Designing a Minibinder for Phosphopantetheine Adenylyltransferase

The surface covered by this binder combines a polar patch of loops and basic side chains with a helical face where hydrophobic residues lie among charged ones. It belongs to phosphopantetheine adenylyltransferase from Betaproteobacteria, an enzyme of coenzyme A biosynthesis. All structures here are computed, and the effects on binding are estimates that have not been tested in the laboratory.

Target sequence: MIDKIIYPGSFDPITKGHEDIINQLQNLASVVIVAVAKDNDKNSLYSIDQRLNLLKELYQNHANIEVISYSGLTVDLAKKNNVSVIARGLRNEIDFAYERDLSDMNQKIDENIRTIFFQSDPALRSISSSLVRQLIHLNKDFSPFLSKKITNLINAWR

Starting binder sequence: MKTEKQKKALALARYAKENYNVDIDDFSDHDLILFFAVKAFEALEAAENGGISEDERDEAFNTIVSIYREVFN

Backbone model:
């Protein structure tokens, strides 16, 4: 059992794919820190407060899940929180090439940091926040890719 | 010198990240800028010198990380 693990991301918005990874992490770690990157250079669809609110609506009653925001390097966040394990999800081979290289960079910065990769359920692997953002921009049905609670919250913000 | 080249690598990294064509959806922009800066510097060294040794790569990496933290964090 891992004591603490960090699951970093933009969560813009959180998808069924993310929720599946968080569920897997809850079975492997005593505490799961879901860390939302504040950086806006990715042209975020939702503000940091909106993204945090979605996560808190899902997880506020889960004692083992902490939701935080951060800026800067993910390895520095891990060090600040005394966490040596970063979790990342993999959807495809292209993701892995970049995730591998970023994991190697992180370990070179701090040799005590390790990255563990998780595959989402096969039915959920085609889901990405980027796809969801595109559907929202096109005013197309995005509900199959988000949990019902998240879909309702996003629709209420319209 | 090398510091100027490393600053150029950071500028190229920002440009490359803004024009990057692969969906890297859930990374911090800081992680990506640093990643591309390291790759850009290694490419510049290889182009100028016909290669880069492991020791040169390690030194460049540490210097780029240090500059990044001074400038951006």
């Amino acid at each position: 059992m891992i004591d603490k693990i960090i699951y970093p991301g933009s969560f813009d918005p959180i998808t069924k794919g993310h929720e599946d990874i968080i569920n897997q992490l809850q079975n492997l770690a005593s505490v799961v820190i879901v860390a939302v990157a504040k950086d806006n250079d990715k042209n975020s669809l939702y503000s940091i407060d909106q993204r945090l609110n979605l996560l808190k609506e899902l997880y506020q009653n889960h004692a083992n899940i902490e939701v935080i925001s951060y800026s800067g390097l993910t390895v520095d966040l891990a060090k600040k929180n005394n966490v040596s394990v970063i979790a990342r999800g993999l959807r495809n081979e292209i993701d892995f090439a970049y995730e591998r290289d970023l994991s190697d960079m992180n370990q070179k910065i701090d040799e005590n940091i390790r990255t563990i990769f998780f595959q989402s359920d096969p039915a959920l692997r085609s889901i990405s926040s980027s796809l969801v953002r595109q559907l929202i921009h096109l005013n197309k049905d995005f509900s199959p890719f988000l949990s019902k609670k998240i879909t309702n919250l996003i629709n209420a913000w319209r | 010198m090398k510091t100027e080249k490393q600053k150029k690598a950071l500028a190229l990294a920002r440009y490359a990240k803004e024009n990057y064509n692969v969906d890297i959806d859930d990374f911090s922009d800081h992680d990506l800028i640093l990643f591309f800066a390291v790759k850009a510097f290694e490419a510049l060294e290889a182009a100028e010198n016909g290669g880069i040794s492991e020791d040169e790569r390690d030194e460049a990496f540490n210097t780029i990380v240090s500059i990044y933290r001074e400038v951006f964090n």

The 73-residue binder meets the target through its second and third helices and the loop preceding the second. Each mutant is compared with the baseline, the best design so far, which is initially the starting sequence.

The first mutant combines H30L, D58K and F61W and is expected to reduce affinity. No reliable pose emerges, so any explanation rests on the baseline contacts. Leucine cannot reproduce the hydrogen bond from binder H30 to target D39, and lysine replaces the acidic partner of target K108 with a like charge. Tryptophan may also crowd the space that binder F61 fills against target M105, K108 and I109.

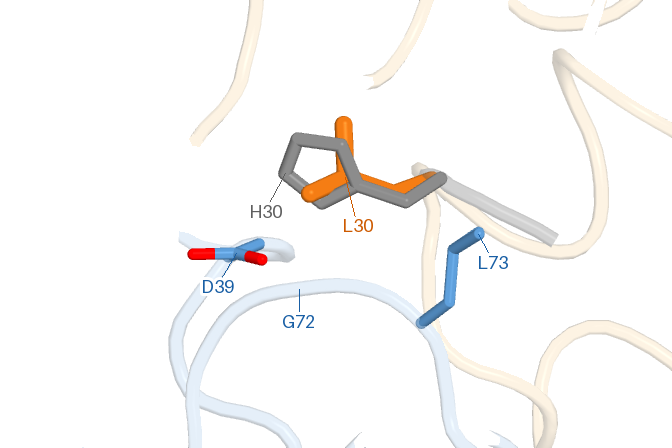
H30L near target D39, G72 and L73, with the old side chain in gray, the new one in orange and target residues in blue. These views use one predicted model apiece and draw its polar contacts as dashes; the description keeps to bonds found in a majority of the models.

Y20W with L34Y is predicted to be severely damaging, and the binder's placement becomes uncertain. In the baseline, binder Y20 hydrogen-bonds to target Y98, while L34 in the second helix rests against target L73 and M105. Both replacements add bulk, and the new tyrosine may push a hydroxyl into nonpolar surroundings.

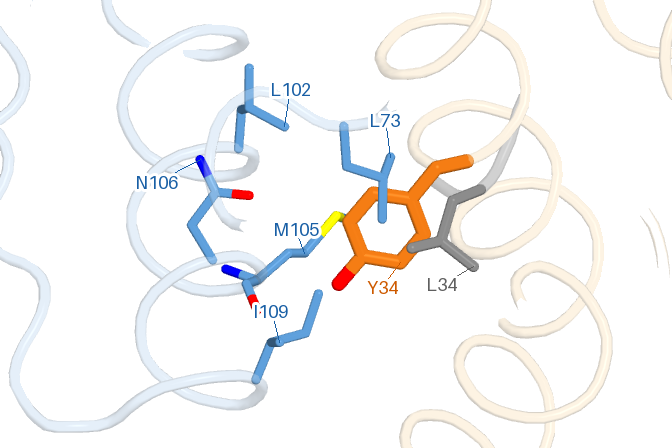
L34Y near target L73, L102, M105 and I109.

Pairing R14E with D31F is expected to reduce affinity sharply, with no dependable model of the complex. Binder R14 only grazes target D41, but D31 hydrogen-bonds to both the backbone and the side chain of target T74. Phenylalanine can make neither bond, a plausible cause of the decline, although the charge reversal may contribute.

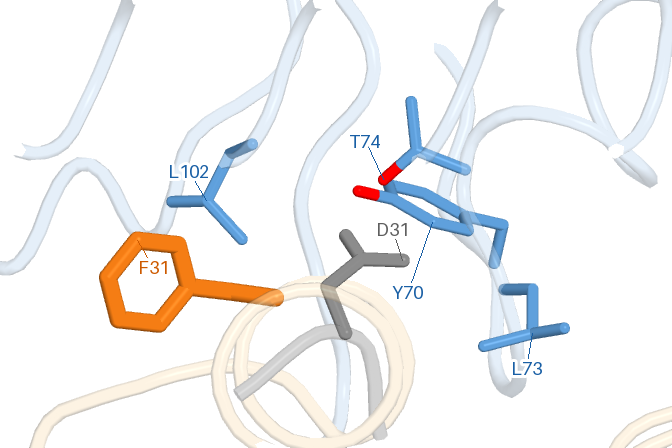
D31F, laid onto the baseline pose, near target Y70, L73, T74 and L102.

The mutant carrying L32Y and R69V is predicted to be damaging. Its binding mode is unresolved. Binder L32 has only marginal contact with target L102, whereas R69 in the third helix forms a salt bridge with target D76 that valine cannot supply.

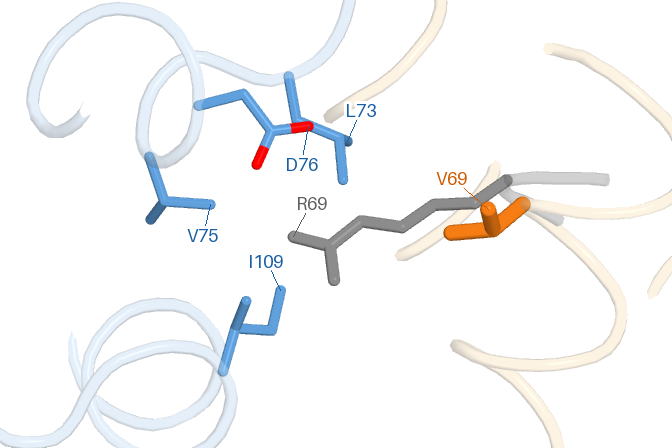
R69V near target L73, V75, D76 and I109.

Together, H30Q and F35L are expected to enhance affinity, and this mutant becomes the baseline. Glutamine stays against target D39 and G72 but loses the hydrogen bond to D39. Leucine keeps target D101 and M105 while giving up the phenylalanine's contacts with Y98 and L102. Elsewhere, some contacts lapse, while binder D23 and D25 gain salt bridges to target R133 and R91, respectively. The smaller side chain may let the binder settle differently, but neither change is tested alone.

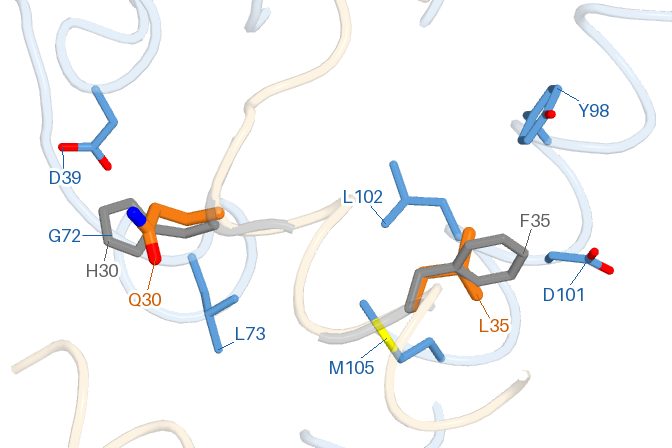
F35L and H30Q near target D39, G72, Y98, D101, L102 and M105.

A large loss of affinity is expected from R57Y with R69E, for which no trustworthy pose is found. Binder R57 lies at the fringe of the interface by target K108. Glutamate at position 69 would turn the attraction to target D76 into repulsion, which seems the likelier liability.

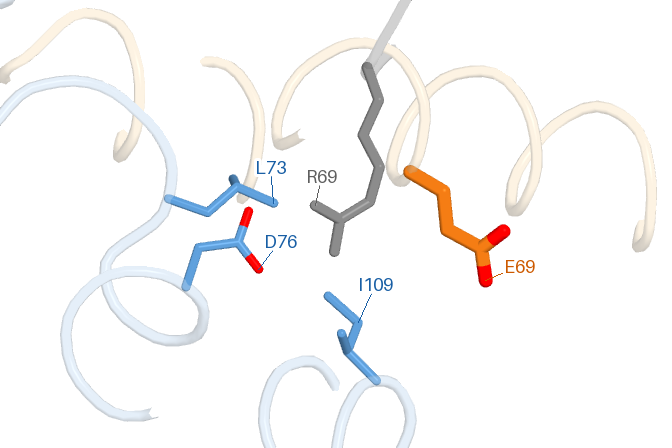
R69E, laid onto the baseline pose, near target L73, D76 and I109.

D25L with L35P is predicted to be highly damaging and leaves the docking in doubt. Leucine removes the loop carboxylate that pairs with target R91 and R133 and hydrogen-bonds to the backbone of target S129. Proline, lacking an amide hydrogen, may distort the binder's second helix where it meets target D101 and M105.

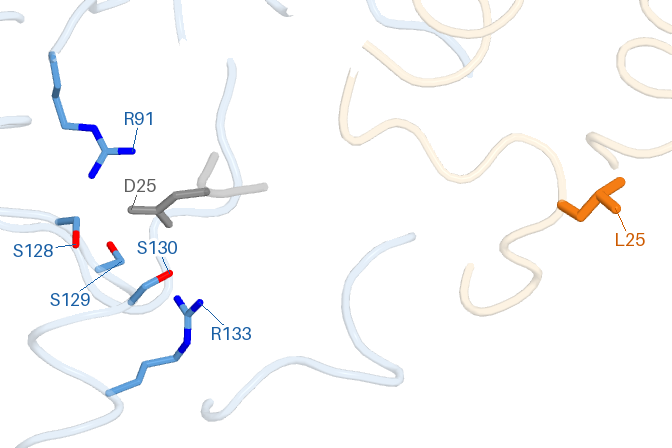
D25L, laid onto the baseline pose, near target R91, S129, S130 and R133.

Introducing glutamine at two sites, L35Q and R69Q, is expected to reduce affinity greatly. The complex cannot be modeled with confidence. One change puts a polar amide against target M105, and the other removes the charge that pairs with target D76.

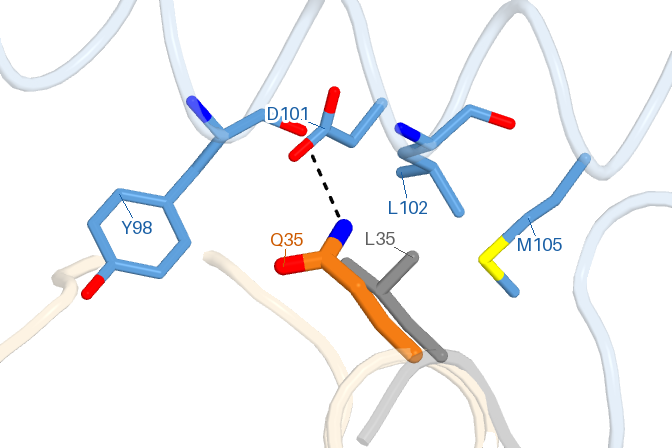
L35Q near target Y98, D101, L102 and M105.

The combination of A13T and I24Y is predicted to be advantageous and is carried forward. Binder position 13, in the first helix, makes no lasting target contact as either residue. In the loop, isoleucine touched target Y98, while the larger tyrosine reaches both Y98 and I94. Binder L35 also picks up target L102 as binder D31 loses it. Broader coverage by the ring is a reasonable explanation, though threonine could act indirectly.

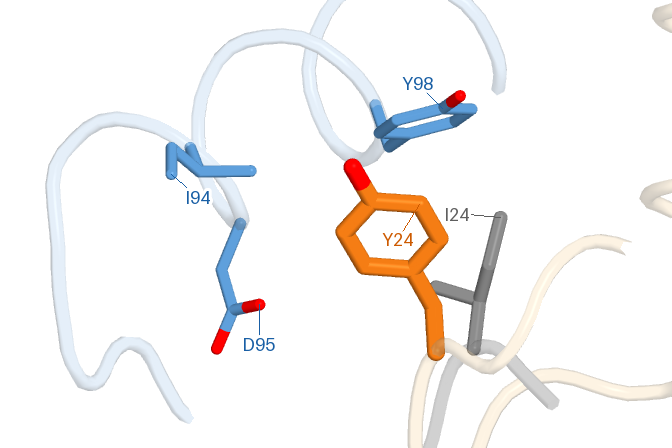
I24Y near target I94, D95 and Y98.

Q30H with E42L is expected to enhance affinity, giving a new baseline. The restored histidine lies against target D39 and G72, where the glutamine now touched only G72. Binder E42 was barely within reach of target K108, and leucine has no steady partner. Binder Y24 gains contact with target D95 and a hydrogen bond to E99, while binder D25 lets go of target R91 and S129. Since the exchange at position 30 has accompanied predicted gains in both directions, histidine cannot simply take the credit.

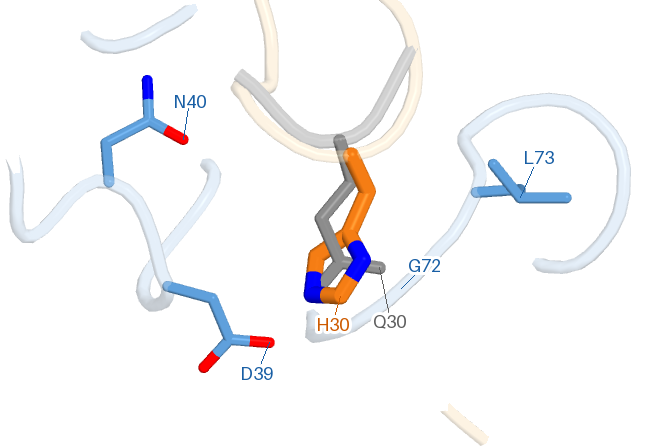
Q30H near target D39, N40, G72 and L73.

The triple change D29S, S53D and Y68F is predicted to be advantageous, and all three are retained. At the start of the binder's second helix, serine hydrogen-bonds to the backbone of target D39, replacing the aspartate's contacts with target N40. Removing a negative charge near target D39 and D41 may help. Phenylalanine preserves the tyrosine's contact with target L73 without a hydroxyl, and binder position 53 stays clear of the target.

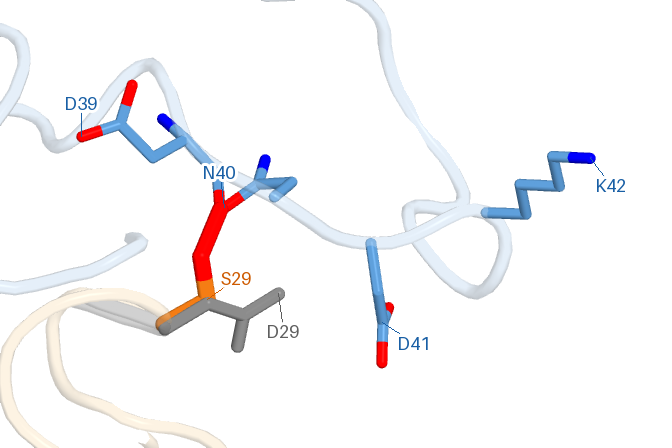
D29S near target D39, N40, D41 and K42.

Combining D25S, K39M and R69Q is expected to reduce affinity severely, and no credible pose results. Each change removes a salt bridge: binder D25 with target R133, binder K39 with target D101, and binder R69 with target D76. Their individual costs cannot be separated.

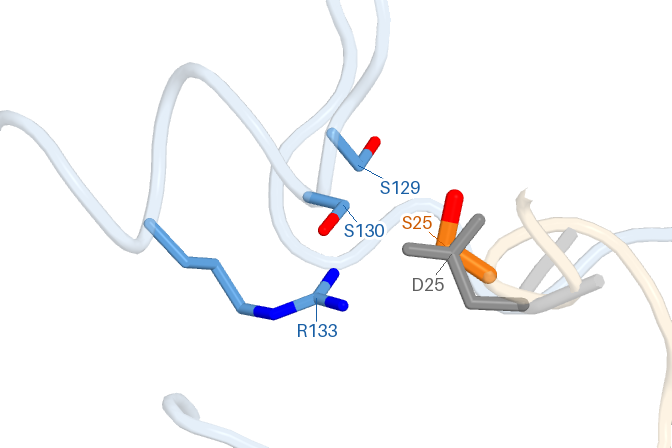
D25S near target S129, S130 and R133.

D26E, S28L and L35I together are predicted to be strongly damaging. Glutamate keeps the aspartate's bonds to target H18 and R88 and adds a salt bridge to R91, and isoleucine keeps the leucine's partners. However, leucine at binder position 28 trades the serine's hydrogen bond to the backbone of target G72 for contact with P8 and G9. Binder D25 also loses its salt bridge to target R133, suggesting that the added bulk disturbs the loop.

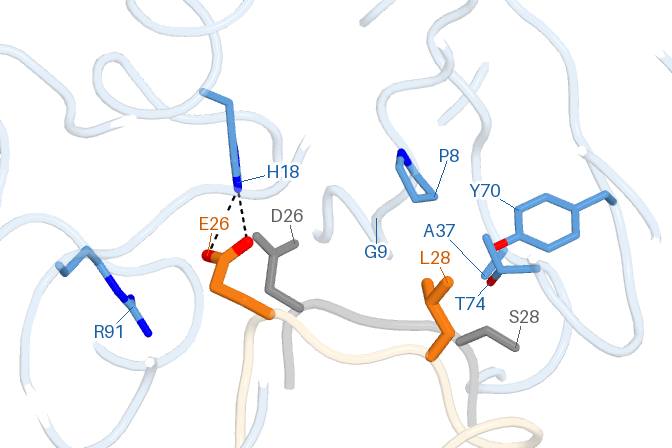
D26E and S28L near target P8, G9, H18, T74 and R91.

For D25Q with L35I, affinity is expected to fall steeply. Isoleucine again touches target D101, L102 and M105. The neutral glutamine abandons the aspartate's contacts with target S10, S130 and R133, bonding instead to R88, G89 and D95. These new hydrogen bonds apparently cannot replace the charged anchor, although a cost from placing branched isoleucine in a helix remains possible.

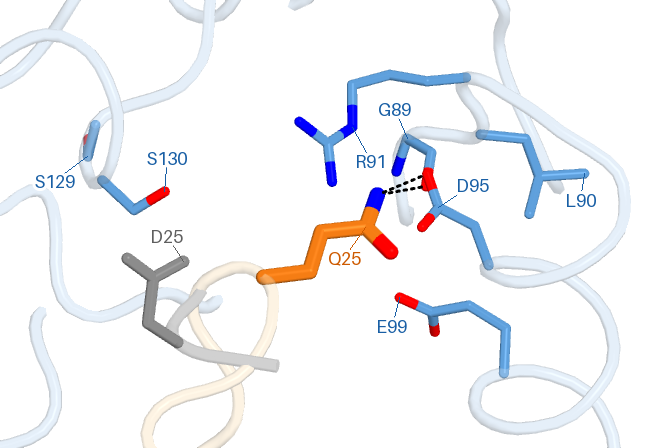
D25Q near target G89, R91, D95, S129 and S130.

D26E with V38I is predicted to be tolerated, with no clear gain, so the baseline stands. Glutamate preserves the hydrogen bond to target H18 and the backbone bond to R88. Isoleucine reaches target M105, which valine only brushed, but binder F61 loses that contact. This result suggests that D26E alone does not account for the earlier decline alongside S28L and L35I.

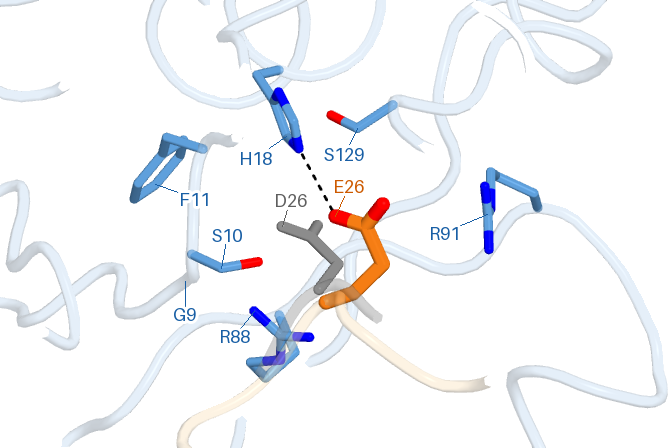
D26E near target S10, H18, R88 and R91.

The mutant with F27L and L35Y is expected to reduce affinity. In the binder's loop, leucine keeps target L102 and gains a backbone bond to N40, but loses the phenylalanine's contact with R88. Tyrosine adds contact with target Y98 and a hydrogen bond to D101. The lost ring may outweigh these gains, or position 35 may prefer a smaller residue, as the F35L mutant hinted.

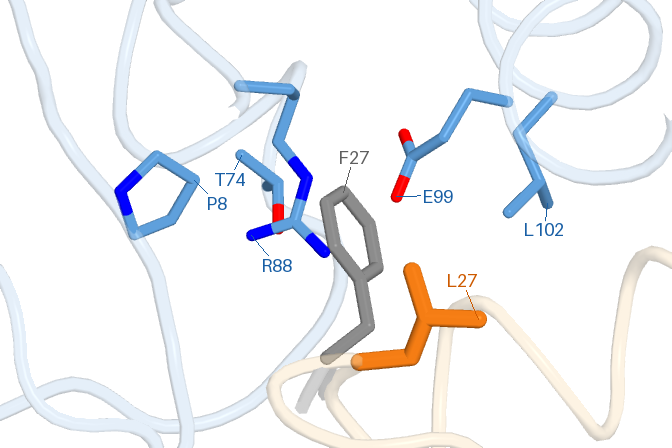
F27L near target P8, T74, R88, E99 and L102.

Shrinking three side chains through L34A, D58A and F61L is predicted to be damaging. Alanine at binder position 34 keeps target M105 but loses L73, and alanine at 58 cannot pair with target K108. Leucine at 61 touches K108 but no longer target M105 or I109. Binder V38 gains contact with M105, apparently too little to offset the thinner hydrophobic cover and missing charge.

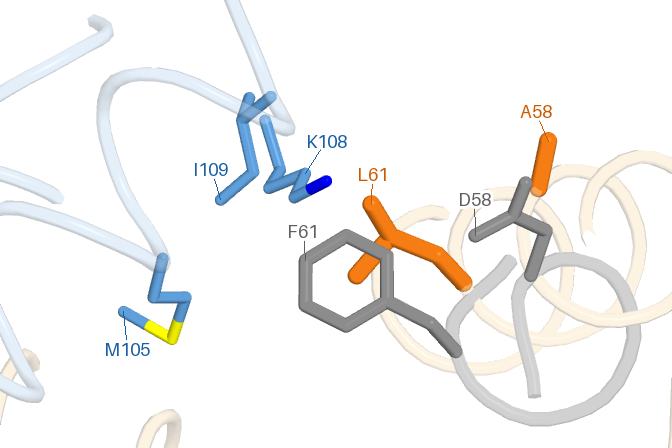
F61L and D58A near target M105, K108 and I109.

With D26F, L32K and K39R, a major reduction in affinity is expected. Arginine maintains the salt bridge to target D101, but phenylalanine loses the aspartate's bonds to target H18 and R88. Both it and the new lysine lie against target Y98, while binder Y24 leaves Y98 for target N43, S44 and R133. The binder appears to shift substantially, plausibly because a polar anchor is gone.

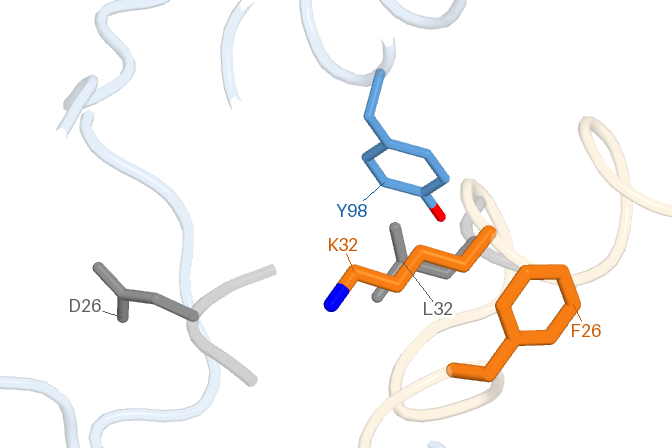
D26F and L32K near target Y98, with the old binder laid onto the new pose.

L34F with D58F is predicted to be damaging. Phenylalanine at binder position 34 keeps target L73 and M105 and adds I109, so its contacts do not explain the decline. At position 58, the ring finds no stable partner and the salt bridge to target K108 disappears, a loss shared by every replacement tried there.

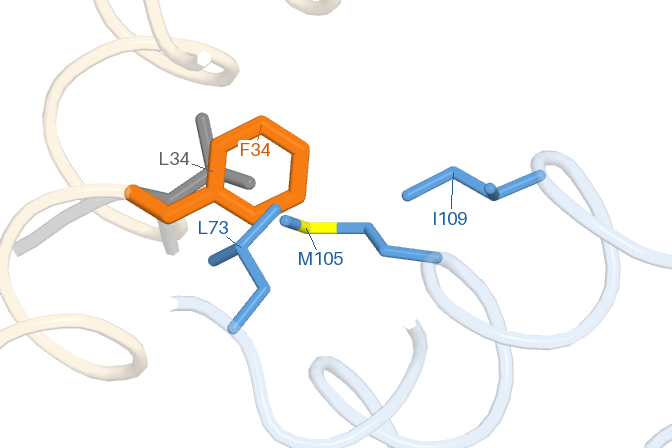
L34F near target L73, M105 and I109.

The best design overall is therefore the baseline established by D29S, S53D and Y68F, which also carries A13T, I24Y, F35L and E42L, with H30 restored. Its interface is modeled with confidence, and it is predicted to bind far better than the starting design.

Final binder sequence: MKTEKQKKALALTRYAKENYNVDYDDFSSHDLILLFAVKAFLALEAAENGGIDEDERDEAFNTIVSIFREVFN

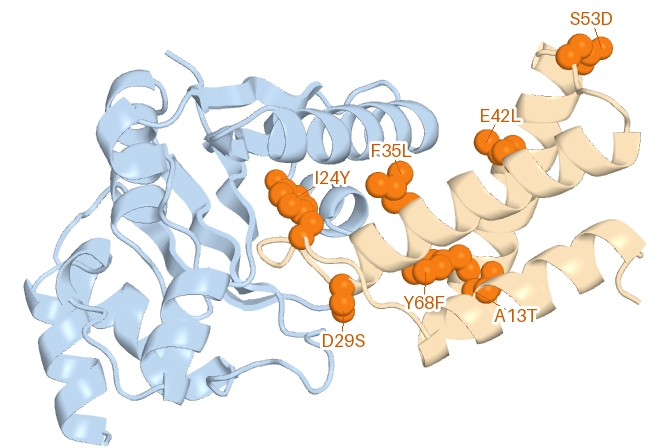
The final complex, with the target in pale blue, the binder in pale orange and side chains that differ from the start as orange spheres.

Because the changes come in groups, the preferences at individual positions are inferences. In and just after the binder's loop, the predictions favor acidic residues at 25 for target R133 and the S130 backbone, at 26 for target H18, and at 31 for target T74. Aspartate suits all three, and glutamate appears acceptable at 26. Serines at 28 and 29 suit the backbone of target G72 and D39, with histidine at 30 alongside. Aromatic rings are favored at 24, against target D95, Y98 and E99, and at 27, against target R88 and L102.

Along the binder's helices, the predictions favor leucines at 34 and 35, phenylalanines at 61 and 68 and valine at 65 to cover target L73, L102, M105 and I109. Around this patch, binder K39, D58 and R69 pair with target D101, K108 and D76. The changes to avoid are those that neutralize or reverse these charges, put bulky hydrophobic groups in place of the polar anchors, or shrink, enlarge or add polarity to the side chains covering the hydrophobic patch.